The target is Immunity protein 22, from Bacilli.

Target sequence: MKTDNTVSIWIGNFKNLTELENYIDLTYDDEGEIVVSDFFNDFKIDINDIDEDLIEKAVLPNETNDISIILRTASYEEQLLCKLNALESLTINKGNTVVLIYNYAYDGSVKSSDYLNFITSVDYR

Starting minibinder: QLFGLDKISDPEDRKKFKGFINMLIGSIIKLHRLGFKEQNAVQVIKKAIKRHAHLFPNQQHLFTDEFVEDLFKAAREIIRQ

Backbone model:
């Protein structure tokens, strides 16, 4: 589900950035083959549909349900807040973690894992 | 910017390392043109270095914070448009 103008957003909880990286980052085995991370397996994401360089992720020091705080490190923060605040049905649970995959429209087939909830996909540009 | 290329005596190692430098600079330019904040692009570049580090067993000591800063300097000098 590659797109040119869409970002997919997850929010959840991790102890720190290292734990988030362990959950998301794609790695390579001794033979140079990609090892798909638990994140992509949990959400049933085909890694051929994403550009891993277009993933932004952060773990904040404290949990919050304020989307403006959760998104403060996002490169398109203002545009995303505008789009998300227009979604009256959007309610987030307390979290300290955001994951953004740019140029990818996740289909929402899996709503949550143990660590992350899929929120929505919006156009950021 | 030399990125420590002058410290690599093996010509094949030097050629491969230079190719990696050029790839990383290209990624920085791509992220900049997409509109990524530089601090987010730094995270991506550090991850890319970790991902490929095993391909450069004799150049591990060159992957410093200064090396990353120099990549961004080189990318900024290229970015004119």

All structures and binding changes here come from a model's predictions, not from measurements.

What happens if the first step swaps the binder's phenylalanine 36 to proline, in the loop between helices 1 and 2?

Prediction: The variant comes out far behind the starting design, our baseline. Phe36 rests against the target's Leu54, Glu56 and Tyr102, while with proline the model cannot place the binder with confidence. Proline both removes the aromatic ring and restricts the backbone, and either could be responsible.

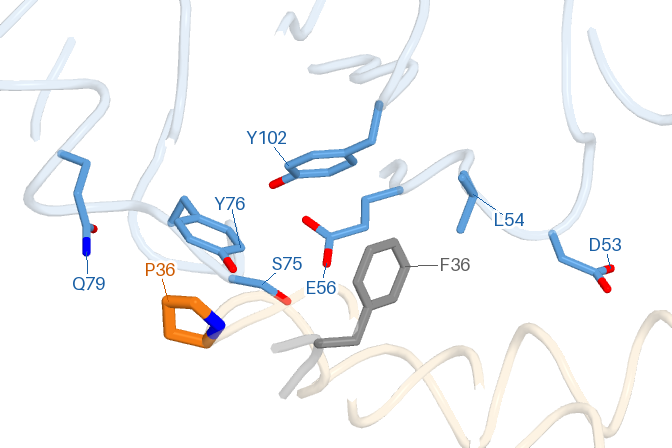
Phenylalanine 36 to proline, overlaid on the baseline's pose, with the old side chain gray, the new one orange and target residues, including Leu54, Glu56 and Tyr102, blue. The close-ups each come from a single predicted structure, whose polar contacts are dashed; the text follows the consensus of the predictions, so the two can differ.

How does swapping histidine 32 to arginine, in binder helix 1, affect the design?

Prediction: Predicted affinity is about the same. Neither side chain keeps a steady contact with the target. A salt bridge appears elsewhere, between binder Arg51 and target Asp53, but brings no evident benefit, and the swap is not kept.

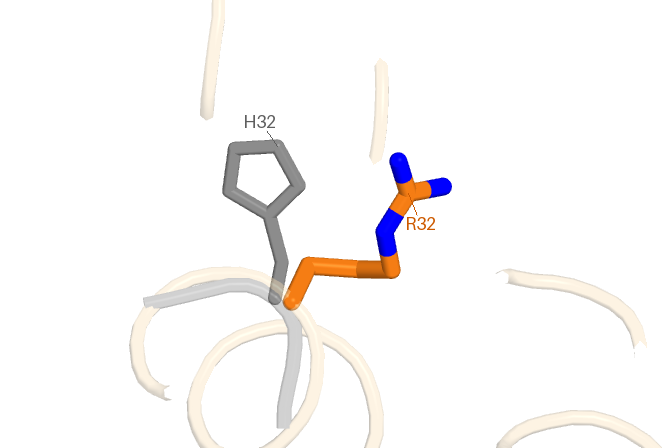
Histidine 32 to arginine, with no target residue near enough to draw.

What about lysine 37 to glutamine, in the binder's loop?

Prediction: The predicted effect is strongly negative. Lys37 forms a salt bridge with target Glu77, hydrogen bonds to the backbone of target Arg72 and Ala74, and lies along Ala74 and Ser75, while its own backbone bonds to that serine. Glutamine yields no reliable binding arrangement. It can still donate hydrogen bonds, so the lost charge or reach is the likelier cause.

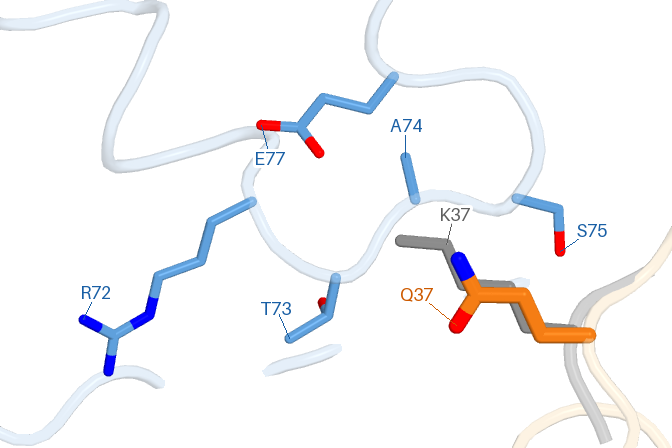
Lysine 37 to glutamine, beside target Arg72, Ala74, Ser75 and Glu77.

Which way does the design move with leucine 34 to lysine, in binder helix 1?

Prediction: It is predicted to bind much more weakly. Leu34 sits against the target's Leu54 and Tyr124, and its backbone hydrogen bonds to target Tyr76. With lysine, the binder's placement becomes uncertain. A charged group is costly to pull out of water, so this nonpolar patch probably suits leucine better.

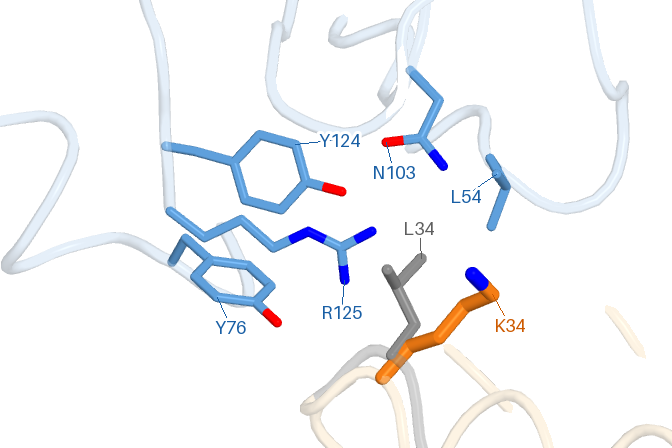
Leucine 34 to lysine, with target Leu54, Tyr76 and Tyr124.

What follows from swapping histidine 52 to phenylalanine, in binder helix 2?

Prediction: Predicted affinity is higher, and this variant replaces the starting design as the baseline. A polar ring gives way to a larger, nonpolar one, but neither touches the target consistently, so the contacts do not explain the gain.

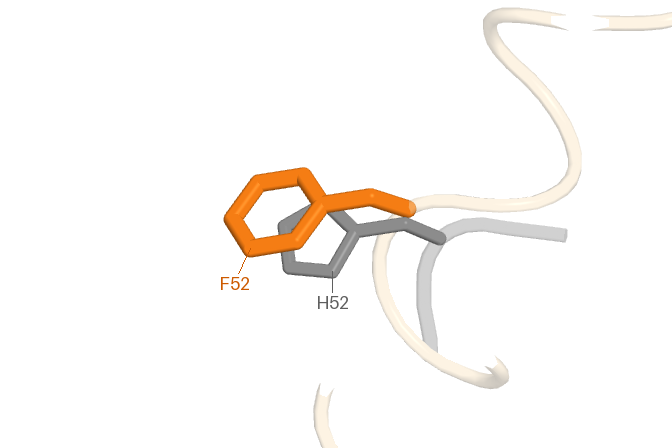
Histidine 52 to phenylalanine, with no target residue within drawing range.

With Phe52 in the binder, what does histidine 54 to proline do, further along helix 2?

Prediction: The two designs come out roughly level. His54 has no lasting contact with the target, and proline only grazes the target's Tyr28 and Asp29. Binder Lys47 also gains a hydrogen bond to the backbone of target Glu52. These additions seem to count for little, and the baseline keeps histidine.

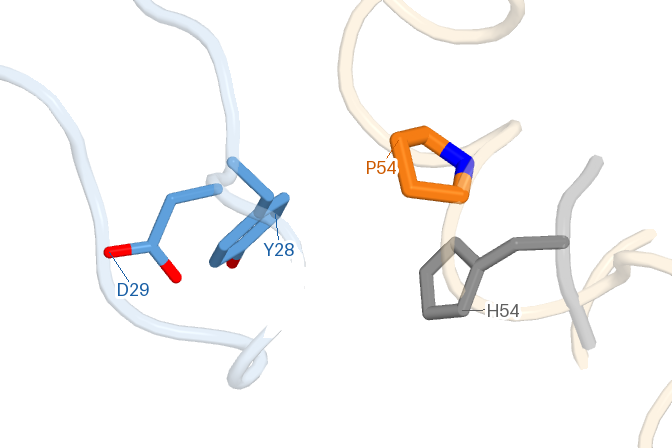
Histidine 54 to proline, near target Tyr28 and Asp29.

Suppose the step is asparagine 40 to arginine, in binder helix 2. What would you expect?

Prediction: The variant comes out behind. Asn40 lies against target Glu56 and hydrogen bonds to the target's Glu56, Ser75 and Thr73 backbone. Arginine instead forms a salt bridge with Glu56 and bonds to the backbone of target Asp53 and Ile55.

The binder also shifts. It gains some contacts, including those of its Ser27 and Lys30 with target Asp53, but its Phe36 leaves target Glu56 and its Lys37 loses hold of target Ala74. The longer side chain seems to win its salt bridge at the expense of the neighboring loop's fit.

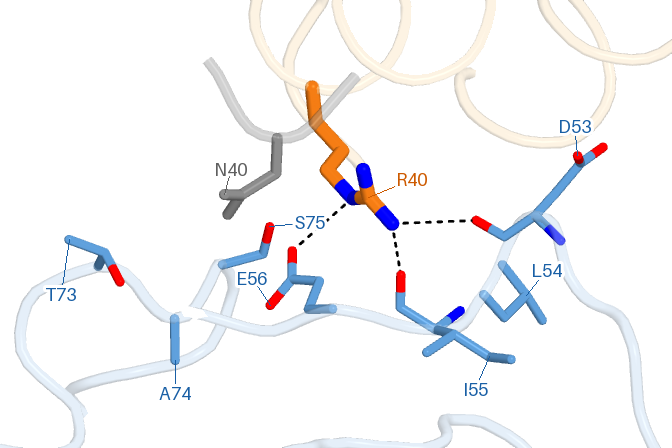
Asparagine 40 to arginine, among target Asp53, Ile55, Glu56, Thr73 and Ser75.

How does glutamine 43 to aspartate fare, one turn along the same helix?

Prediction: Predicted affinity is lower. In the baseline, Gln43 hydrogen bonds to target Lys57. Aspartate might be expected to pair with that positive charge, yet it makes no stable target contact, plausibly because it is one carbon shorter. A salt bridge gained between binder Lys47 and target Asp25 does not make up the difference.

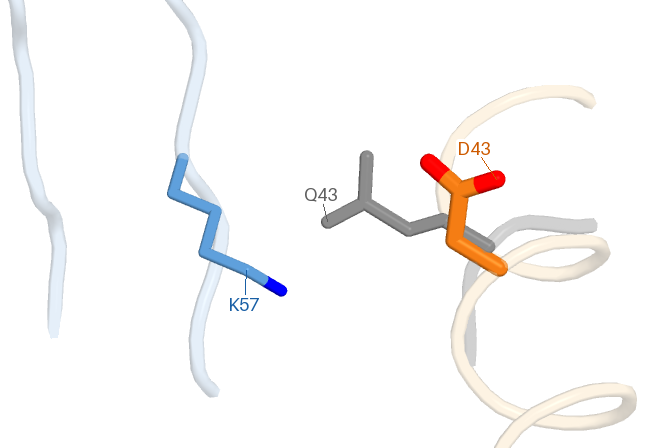
Glutamine 43 to aspartate, shown with target Lys57.

And if the binder's swap is glutamine 43 to asparagine?

Prediction: The predicted effect is again negative. Asparagine keeps the neutral amide on a shorter stem, and it too loses the bond to target Lys57 without finding another partner. Since both a charged and a neutral short side chain fall behind, reach is the likely common factor. Gln43 stays.

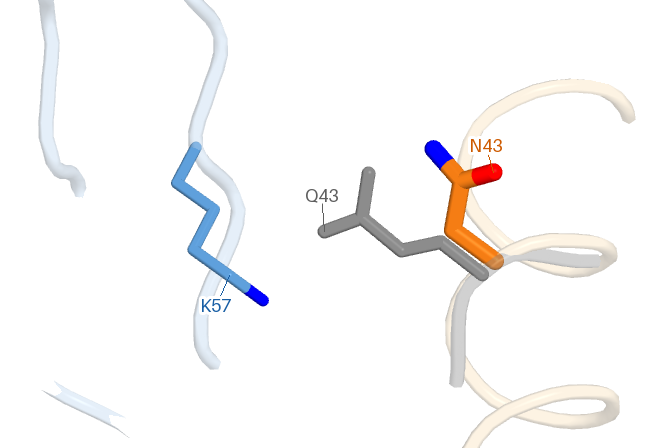
Glutamine 43 to asparagine, shown with target Lys57.

Back in the binder's loop, what comes of lysine 37 to phenylalanine?

Prediction: This design is predicted to bind far more weakly. The ring lies along the target's Thr73, Ala74 and Ser75, and the backbone bond to Ser75 survives. Gone are the salt bridge to target Glu77 and the hydrogen bonds to the backbone of target Arg72 and Ala74, along with binder Gln43's bond to target Lys57. Taken with the glutamine result, this suggests the site needs lysine's charged tip, and that covering the surface is no substitute.

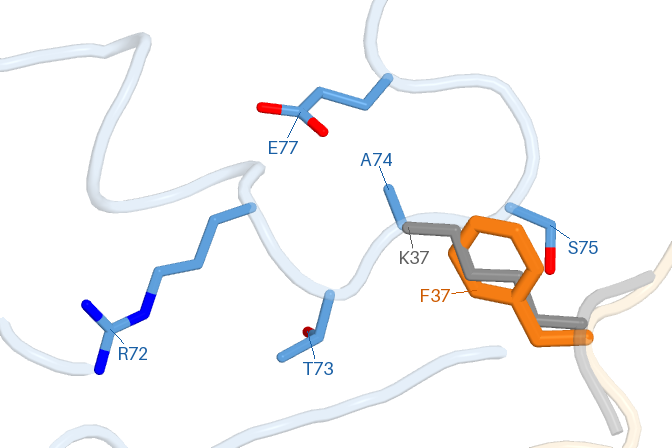
Lysine 37 to phenylalanine, alongside target Arg72, Thr73, Ala74, Ser75 and Glu77.

Next door, where does phenylalanine 36 to leucine leave the binder?

Prediction: It comes out behind the baseline. Leucine touches target Ser75 in place of the ring's target partners, Leu54, Glu56 and Tyr102, and binder Gln43 loses its bond to target Lys57. Being hydrophobic is apparently not enough here, as the ring's size and flat shape probably matter too.

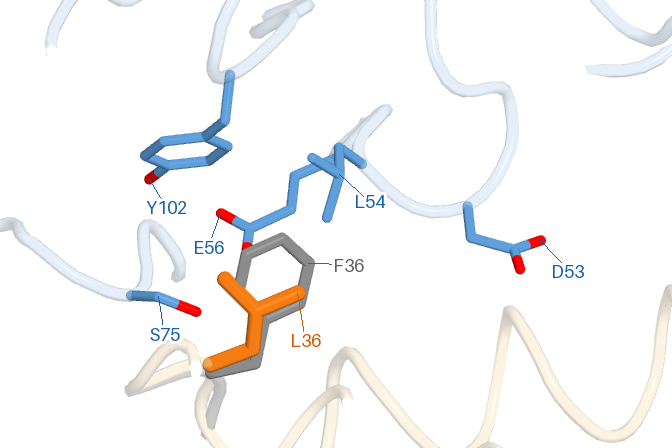
Phenylalanine 36 to leucine, with target Leu54, Glu56, Ser75 and Tyr102.

What is the effect of valine 44 to methionine, in binder helix 2?

Prediction: Predicted affinity is much lower. Val44 nestles against target Asp53, whereas the methionine variant has no convincing modelled position on the target. One reading is that the helix passes too close to the target here to fit a longer side chain.

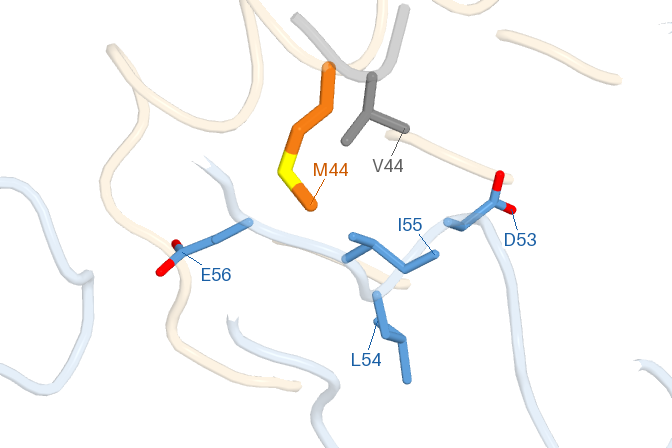
Valine 44 to methionine, near target Asp53, Leu54, Ile55 and Glu56.

How does the binder's loop take phenylalanine 36 to tyrosine?

Prediction: The predicted effect is large and negative. Tyrosine adds only a hydroxyl to the ring that meets the target's Leu54, Glu56 and Tyr102, yet the model no longer settles on a complex. That hydroxyl may lack room or a hydrogen bonding partner. With proline and leucine also behind, the site appears closely matched to phenylalanine.

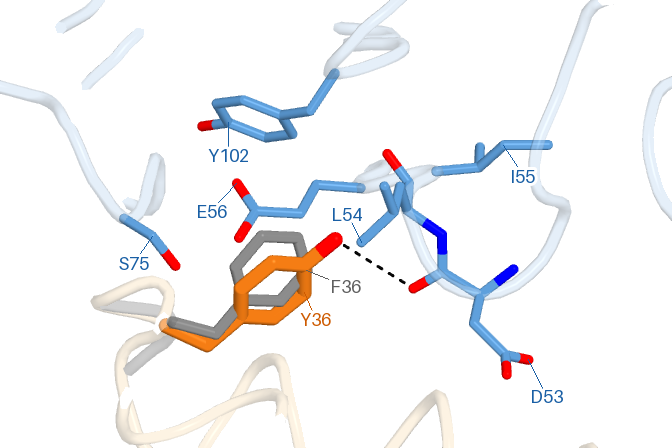
Phenylalanine 36 to tyrosine, among target Leu54, Ile55, Glu56, Ser75 and Tyr102.

What does a step from leucine 31 to tyrosine bring, in binder helix 1?

Prediction: The variant falls far behind. Leu31 only brushes the target's Asp53 and Leu54, while tyrosine makes fuller contact with Leu54. Meanwhile binder Phe36 trades target Glu56 for Tyr76, and binder Gln43 lets go of target Lys57. The added bulk may gain a local contact while disturbing more useful ones.

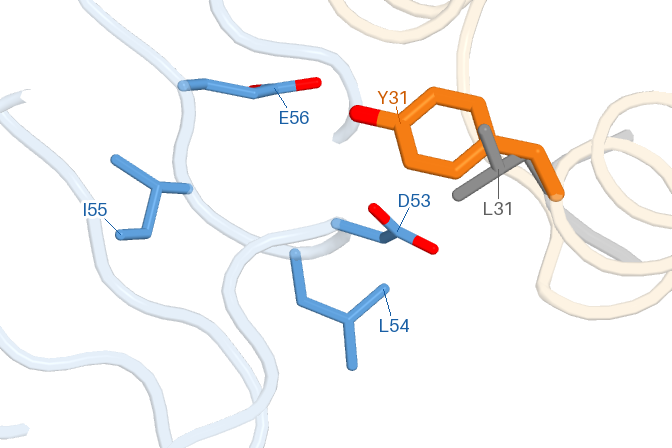
Leucine 31 to tyrosine, beside target Asp53 and Leu54.

What if a charge in binder helix 2 is reversed, lysine 47 to aspartate?

Prediction: The design is predicted to bind more tightly, so Asp47 joins Phe52 in the baseline. Lys47 lies against target Asp25 and forms a salt bridge with target Glu52. Aspartate pairs with target Lys57 instead, although it also sits near the target's negative Glu21 and Asp25.

Other contacts rearrange. Binder Ser27 gains a hydrogen bond to target Asp53. Binder Arg51 gives up its hydrogen bond to target Tyr28 and its salt bridge to Glu52, and now touches target Leu26 and pairs with Asp53. Together, the new interactions seem to outweigh the nearby like charges.

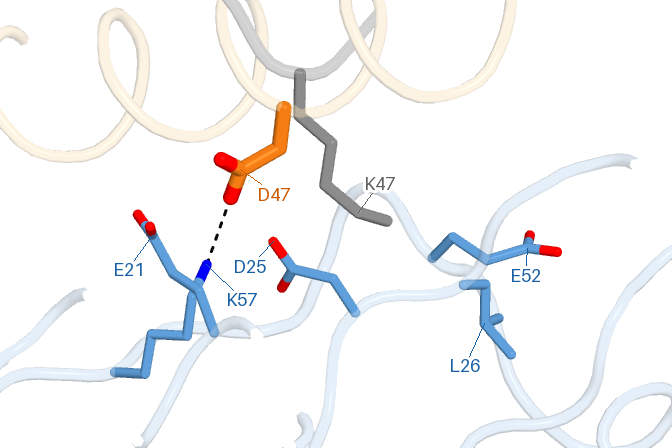
Lysine 47 to aspartate, with target Glu21, Asp25, Glu52 and Lys57.

On this baseline, how does the binder respond to histidine 54 to proline?

Prediction: The predicted effect is positive, and the swap is kept. His54 now rests on target Tyr28, and proline does the same. The new contacts belong to binder Arg51, which settles against the target's Thr27 and Ile34 and forms a backbone-to-backbone hydrogen bond with Tyr28. Proline's rigid ring may shape this part of helix 2 to suit the target's strand. The same swap is neutral alongside Lys47, so its value appears to depend on Asp47.

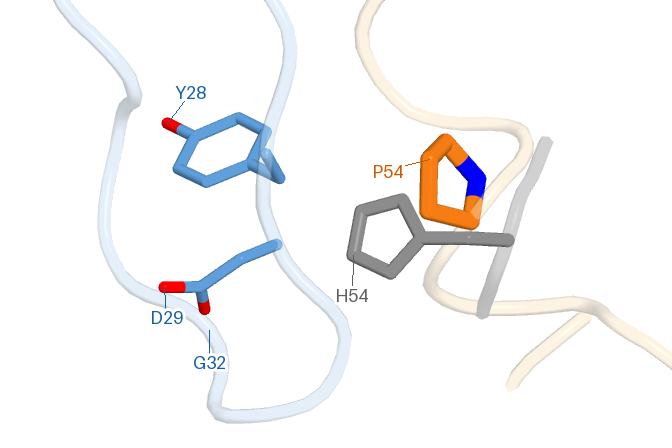
Histidine 54 to proline, beside target Tyr28, Asp29 and Gly32.

The best design of the series combines lysine 47 to aspartate, histidine 52 to phenylalanine and histidine 54 to proline. It comes out far ahead of the start in the prediction, with a confidently modelled interface.

Final sequence: QLFGLDKISDPEDRKKFKGFINMLIGSIIKLHRLGFKEQNAVQVIKDAIKRFAPLFPNQQHLFTDEFVEDLFKAAREIIRQ

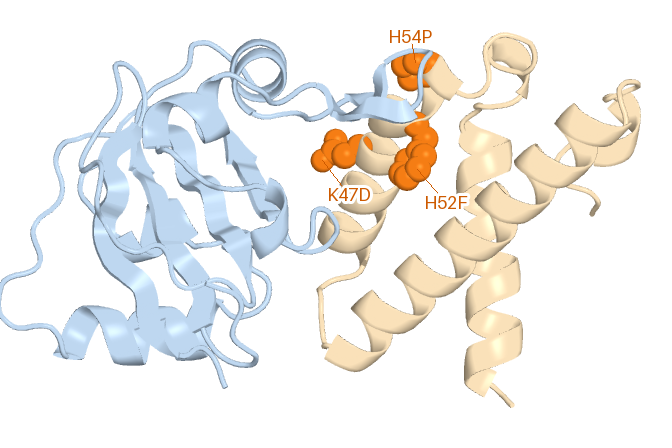
The final complex, with the target pale blue, the binder pale orange and the side chains that differ from the start as orange spheres.

So what does this target want from a binder? The predictions favor a core of nonpolar Leu34 against target Leu54, the plain aromatic ring of Phe36 against target Leu54 and Tyr102, and the long, positive Lys37 reaching target Glu77 and the nearby backbone. Along binder helix 2 they favor a small amide at 40, glutamine over shorter residues at 43 and compact valine at 44. The target's Asp53 is met by the binder's polar Ser27 and positive Lys30 and Arg51.

Further along the binder, they favor aspartate at 47 to pair with target Lys57, phenylalanine at 52 and, given that aspartate, proline at 54. In the final model, binder Arg51, Phe52, Pro54 and Leu55 all gather around target Tyr28. The predictions argue against extra bulk at binder positions 31, 40 and 44, lysine at 34, loss of the charge at 37, and even close relatives of phenylalanine at 36.